Scientist: The target is a KaiB domain-containing protein from Vulcanisaeta: MAKIMIIITSKWDYLKDQLDALCTQVLKAGINCEIKSYDEPEAMKFIIRYGINNGMVRIPQIYIIDNDKVRQVKYRVTNDLKLVIDDFNNPNQ

The starting antibody Fv, numbered sequentially along each chain, is: VH: QVQLVQSGAEVKKPGSSVKVSCKASGGTSDKYYVNWVRQAPGQGLEWMGGINPEFDYTNYAQKFQGRVTITADKSTSTAYMELSSLRSEDTAVYYCARQTLFVPPGGKLKAVWGQGTTVTVSS VL: QSVLTQPPSASGTPGQRVTISCSGSSSIMGRDGVNWYQQLPGTAPKLLIYDDDDRASGVPDRFSGSKSGTSASLAISGLQSEDEADYYCAANVGDDHPQVFGGGIKLTVL

A model of the two together, with the target as the first chain:
Amino acid sequence: MAKIMIIITSKWDYLKDQLDALCTQVLKAGINCEIKSYDEPEAMKFIIRYGINNGMVRIPQIYIIDNDKVRQVKYRVTNDLKLVIDDFNNPNQ
Amino acid sequence: QVQLVQSGAEVKKPGSSVKVSCKASGGTSDKYYVNWVRQAPGQGLEWMGGINPEFDYTNYAQKFQGRVTITADKSTSTAYMELSSLRSEDTAVYYCARQTLFVPPGGKLKAVWGQGTTVTVSS
Amino acid sequence: QSVLTQPPSASGTPGQRVTISCSGSSSIMGRDGVNWYQQLPGTAPKLLIYDDDDRASGVPDRFSGSKSGTSASLAISGLQSEDEADYYCAANVGDDHPQVFGGGIKLTVL
Repeated sequence: MAKIMIIITSKWDYLKDQLDALCTQVLKAGINCEIKSYDEPEAMKFIIRYGINNGMVRIPQIYIIDNDKVRQVKYRVTNDLKLVIDDFNNPNQ
Repeated sequence: QVQLVQSGAEVKKPGSSVKVSCKASGGTSDKYYVNWVRQAPGQGLEWMGGINPEFDYTNYAQKFQGRVTITADKSTSTAYMELSSLRSEDTAVYYCARQTLFVPPGGKLKAVWGQGTTVTVSS
Repeated sequence: QSVLTQPPSASGTPGQRVTISCSGSSSIMGRDGVNWYQQLPGTAPKLLIYDDDDRASGVPDRFSGSKSGTSASLAISGLQSEDEADYYCAANVGDDHPQVFGGGIKLTVL
């Protein structure tokens, strides 16, 4: 029904505060949000299915689940370590 | 810095098997993924398969499914590729390539390749 | 033939910018990121670019990658004689993330 954002991160991810803020922001837009550590069993299953890219696992990984469809959200990290998500600028999509 | 040393060249008869080893040295305890790639004389690169020991996950190119087995021994930092039912078309240089598994924000993927192992299949 | 198509050769002169292309179906090019590899004569390949546009550790920033639609590109600015090599693109195909290489392109520096 409602879209769900899944954020897979680690305890050592220095973007943690920005990921928490993202989660708060999407909740205001009606998107449920969960943050998981990569070493949790459910997160590992998700990574194996969606998050291995040529043998690499990027941390963090951000997904939107809309009904049966899973979309990985692209992001970039600026030189001053800021998280930028262009897809998020239209949260109604 | 991680270095990969592969086992030496082999000459094999058709129908036999070859097992190539790929040992990492000088490395950290980082989690990793290993690819196996071959190159026939005068030709391009061909991916055979890869192994992710952290997730106990192995995948193979369809062309080699059933003939290739890729394994890893974490305690010795060694990966293996075994190719069975060898044919003359399997004559190639076989490479292992190791890369960091997890790429943190602002980090860069590190990758290293072995020197290659020449396998010659002739009757 | 490879499911990723590269022209067989390209050339440039020192100091120029050259672009090397790689194309595939939308199901391949839209799925996972494209990697680029350099192979100098007589040596093992080296990863240059991963995930479309990220440089691997130790790769100079005169190498850059991009992808648009069904085409990926490797650009080399400030071309040097040591850039003469074979260049391969690679991407995942199908489920379980199997990988495939393009046929390779020989870059000659004149």

Colleague: All structures and outcomes here are computed predictions, untested by experiment.

Scientist: If the binder carries H:F55L in its heavy chain and L:N92D in its light chain, does binding get stronger?

Colleague: Yes, predicted binding gets much stronger, and this mutant becomes the parent. In CDR-H2, leucine covers the same target helix residues as phenylalanine: M44, I47 and I48. In CDR-L3, aspartate adds a hydrogen bond to the backbone of target N54. L:D32 and L:H97 gain contacts, while L:N35 loses its bond to N54. Neither swap can take sole credit.

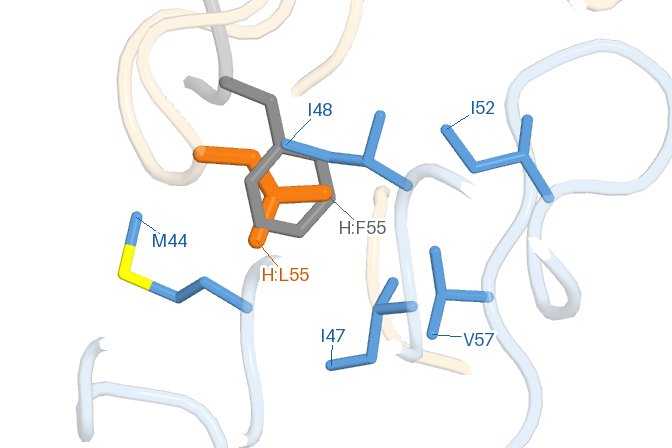
H:F55L is shown by target M44, I47 and I48, with the old side chain gray, the new orange and the target blue. Each close-up shows one of several predicted models, with close polar atoms joined by dashes; the text goes by what most predictions agree on, which may be fewer bonds.

Scientist: Does the H:Y33F mutant lose affinity?

Colleague: Yes, predicted affinity drops. Either ring in CDR-H1 rests against target G55, so the contacts don't explain the hydroxyl's advantage.

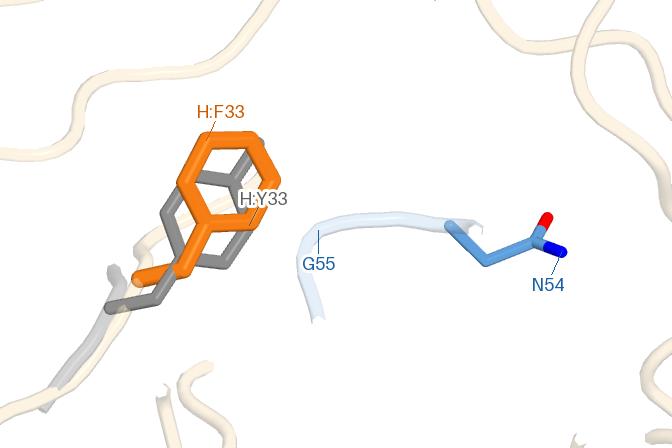
H:Y33F is shown with target N54 and G55.

Scientist: Are L:G33I and L:D92G together likely to reinforce the interaction?

Colleague: No, they are predicted to undermine it severely. In the parent, the backbone of L:G33 in CDR-L1 hydrogen-bonds to target N53 and N54, and L:D92 also bonds to N54. The mutant cannot be placed reliably on the target, so its contacts are unknown.

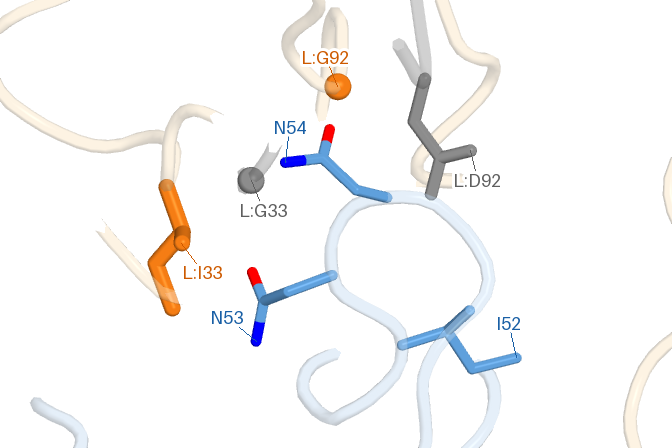
L:G33I and L:D92G are shown with target I52, N53 and N54.

Scientist: What happens to affinity with H:P105L?

Colleague: Modelled affinity falls sharply. This CDR-H3 proline nestles against target L15, P60 and V77. Leucine loses P60, though it gains a backbone hydrogen bond with I59. Proline's rigid ring may hold the loop in a shape that fits.

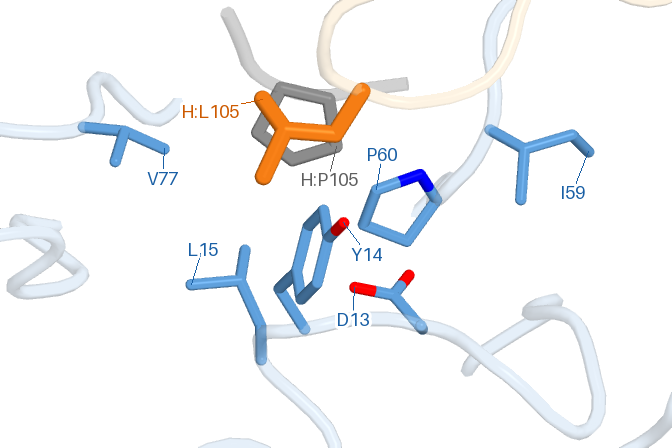
H:P105L is shown with target L15, I59, P60 and V77.

Scientist: Should L:D92N with L:Q99Y count as a gain-of-binding mutant?

Colleague: No, it shows a large predicted loss. Both CDR-L3 positions still touch target N54, and the asparagine hydrogen-bonds to target I52 and N54. The lost charge or tyrosine's bulk could be responsible, but the swaps aren't separated.

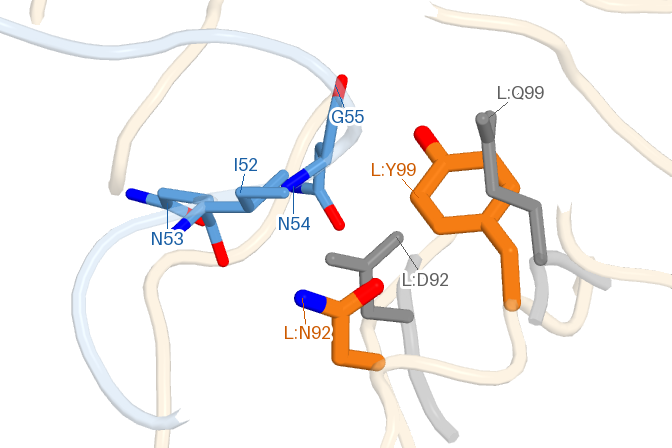
L:D92N and L:Q99Y are shown with target I52 through G55.

Scientist: If the binder carries L:A90K, does it bind more strongly?

Colleague: Yes, computed binding strengthens, and this becomes the parent. The CDR-L3 alanine only grazes target N54, whereas lysine lies against it. Its longer reach probably fills out the fit around that loop.

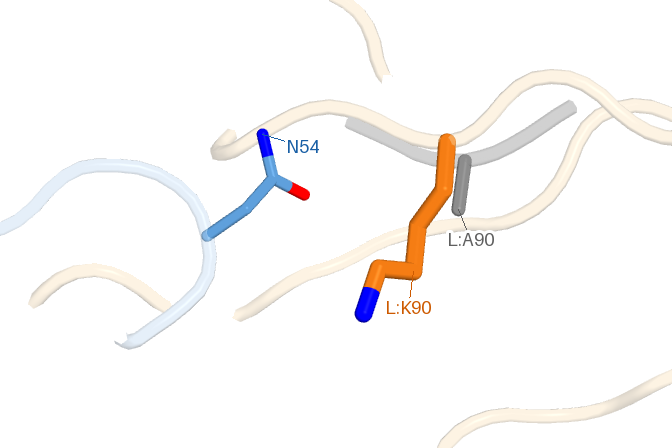
L:A90K is shown with target N54.

Scientist: Does H:E54F cost affinity?

Colleague: No, predicted affinity is preserved, and the parent stays. The CDR-H2 glutamate touches and hydrogen-bonds to target Y38. Phenylalanine keeps only the contact, perhaps making up for the bond with its ring.

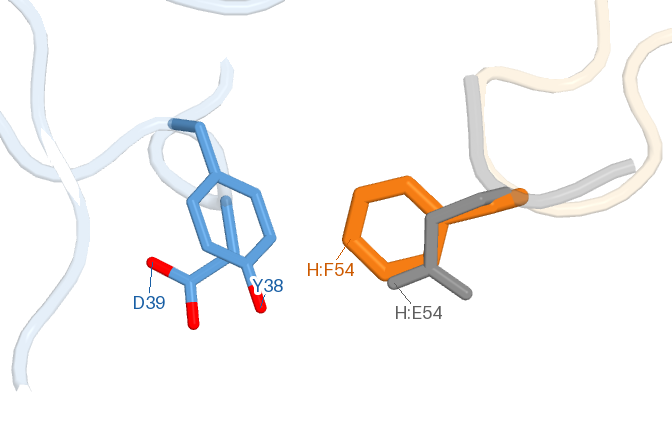
H:E54F is shown with target Y38 and D39.

Scientist: Is the reverse swap H:L55F likely to reinforce the interaction?

Colleague: No, it is expected to leave it as is. Phenylalanine keeps target M44, I47 and I48 and adds Y38, while H:F102 and H:P104 reach target W12, all without evident benefit. Either hydrophobic side chain seems to serve in this parent.

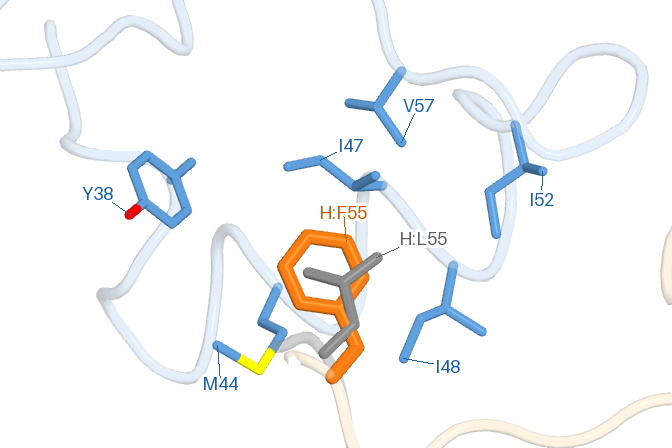
H:L55F is shown with target Y38, M44, I47 and I48.

Scientist: What does L:D32S do to affinity?

Colleague: Predicted affinity holds steady. The CDR-L1 aspartate leans on target N53, while serine only brushes N53 and N54, suggesting that this contact is dispensable.

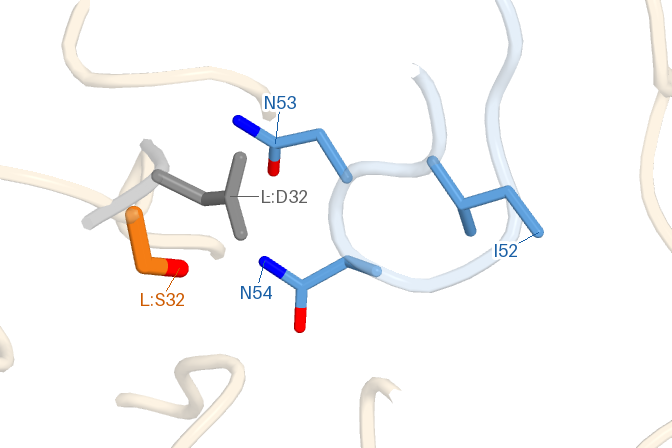
L:D32S is shown with target I52, N53 and N54.

Scientist: Is H:L55F with L:K90A a gain-of-binding mutant?

Colleague: No, it loses a great deal of modelled binding. The helix contacts persist, but alanine hardly reaches target N54, and L:D32 leaves N53. Since H:L55F alone is neutral, losing lysine is the likelier cause, though the swaps may compound each other.

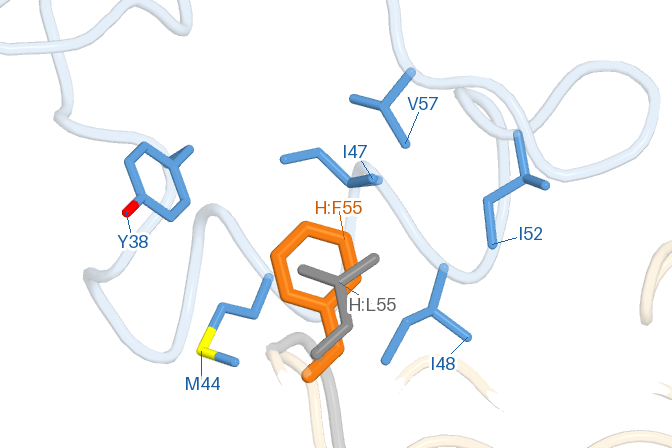
H:L55F is shown with target M44, I47, I48 and V57.

Scientist: If the binder carries L:G33I alone, does binding strengthen?

Colleague: No, it is predicted to weaken greatly. Isoleucine touches target N53 and keeps the backbone bond to N54, but the bond to N53 disappears. L:D51 also loses its bond to N53, and L:D32 its contact. Glycine probably leaves the room that N53 needs.

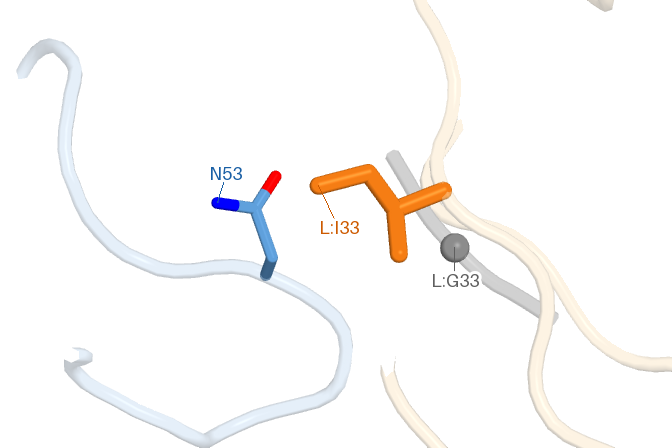
L:G33I is shown with target N53.

Scientist: Does combining H:E54F and H:L55F lose affinity?

Colleague: No, computed affinity is preserved, as with each alone. The hydrogen bond to target Y38 goes, but the rings maintain contact with Y38 and the helix, and H:K31 now meets Y38 too.

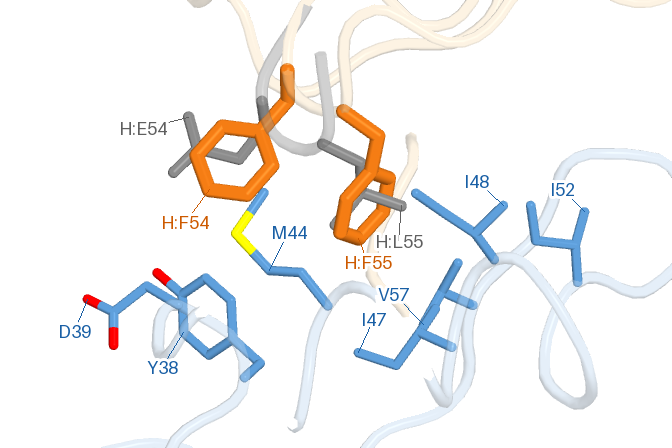
H:E54F and H:L55F are shown with target Y38, M44, I47 and I48.

Scientist: Is H:N52I likely to reinforce the interaction?

Colleague: No, the prediction is essentially unchanged. The CDR-H2 asparagine has no consistent target partner. Isoleucine finds target I52, but that hydrophobic contact apparently adds little.

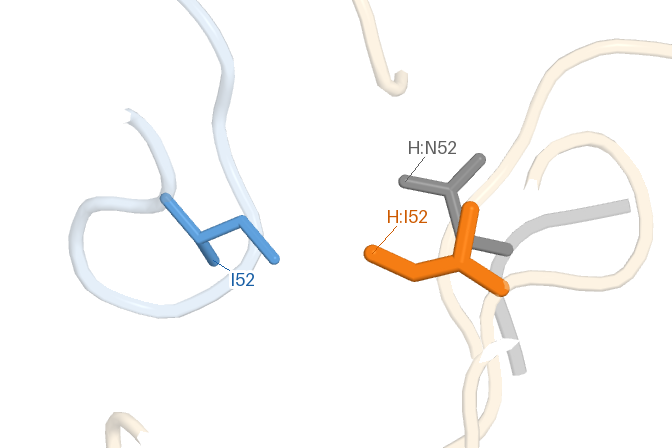
H:N52I is shown with target I52.

Scientist: What happens to affinity when H:L101A is introduced?

Colleague: Predicted affinity rises, making this the parent. This CDR-H3 position keeps its backbone hydrogen bond with target V57 but gives up leucine's side-chain contact there. A smaller residue might let the backbones pair more comfortably, though the contacts alone don't explain the gain.

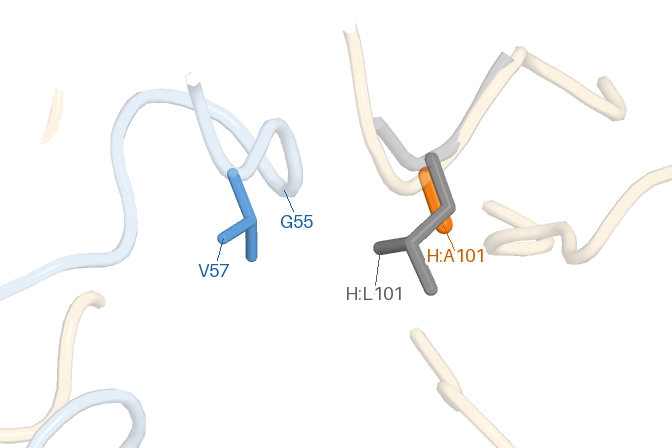
H:L101A is shown with target G55 and V57.

Scientist: Should L:D54E be considered a gain-of-binding swap?

Colleague: No, it is predicted to be neutral. Both acids form a salt bridge from CDR-L2 to target R58, so the extra length seems tolerated.

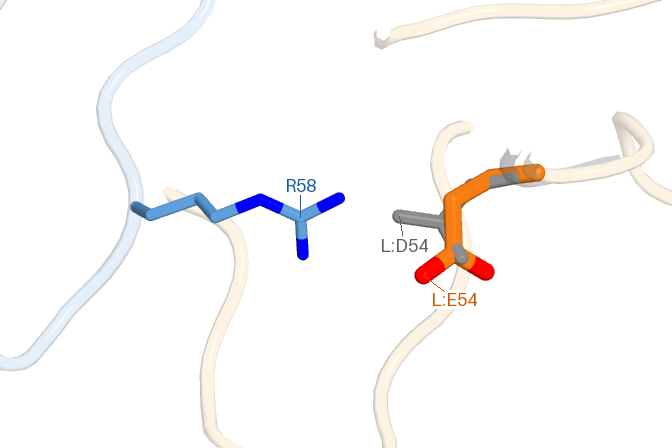
L:D54E is shown with target R58.

Scientist: If the binder carries L:H97K, does binding get stronger?

Colleague: No, modelled binding stays about the same. The CDR-L3 histidine hydrogen-bonds to the backbones of target I48 and I52 and rests against I52. Lysine retains just the bond to I52. Elsewhere, L:D92 shifts its contact from target N53 to N54, and H:P105 loses V77. The histidine ring appears replaceable.

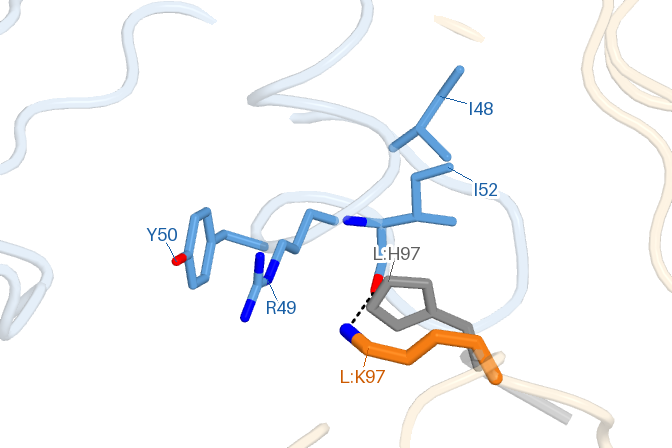
L:H97K is shown with target I48, R49, Y50 and I52.

Scientist: Does the mutant with H:P104V and L:A91F lose affinity?

Colleague: No, expected affinity is preserved, and the parent stays. Before and after, the CDR-H3 position only skims target I59, and the CDR-L3 position N54, which may explain the tolerance. H:K31 gains contact with target Y38, and the L:K90 backbone bonds to N54, without clear benefit.

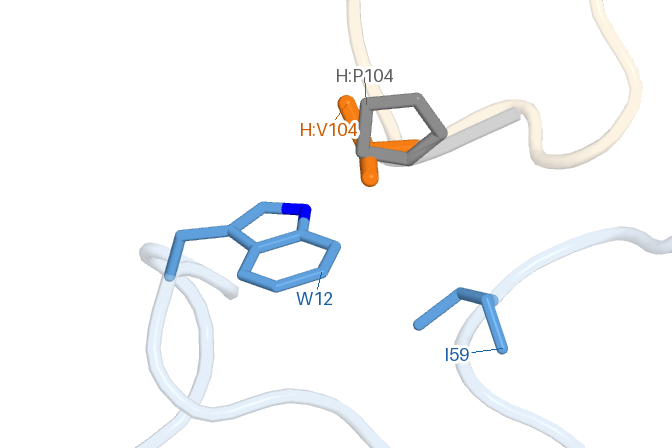
H:P104V is shown with target W12 and I59.

Scientist: Which design ranks best overall?

Colleague: The one carrying H:F55L, H:L101A, L:A90K and L:N92D, which ranks far above the start and has a confidently predicted interface: VH: QVQLVQSGAEVKKPGSSVKVSCKASGGTSDKYYVNWVRQAPGQGLEWMGGINPELDYTNYAQKFQGRVTITADKSTSTAYMELSSLRSEDTAVYYCARQTAFVPPGGKLKAVWGQGTTVTVSS VL: QSVLTQPPSASGTPGQRVTISCSGSSSIMGRDGVNWYQQLPGTAPKLLIYDDDDRASGVPDRFSGSKSGTSASLAISGLQSEDEADYYCKADVGDDHPQVFGGGIKLTVL

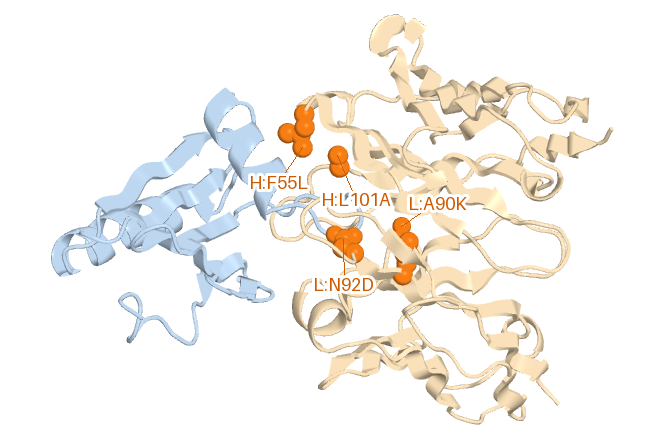
The final complex is shown with the target pale blue, the binder pale orange and side chains that differ from the start as orange spheres.

Scientist: So what does this target want from a binder?

Colleague: The predictions favor a close, polar fit around target N53 and N54, with tiny L:G33, long L:K90, and L:D92 alongside L:Q99. They favor CDR-H3 backbone pairing with target V57 and I59 through small H:A101 and H:V103, followed by rigid H:P105. The target helix takes a hydrophobic residue at H:55, and target R58 accepts either acid at L:54.

They disfavor bulk at L:33, leucine at H:105, removing the H:Y33 hydroxyl, giving up L:K90, and pairing L:D92N with L:Q99Y. Extra hydrophobic contact from CDR-H2 brings no predicted gain.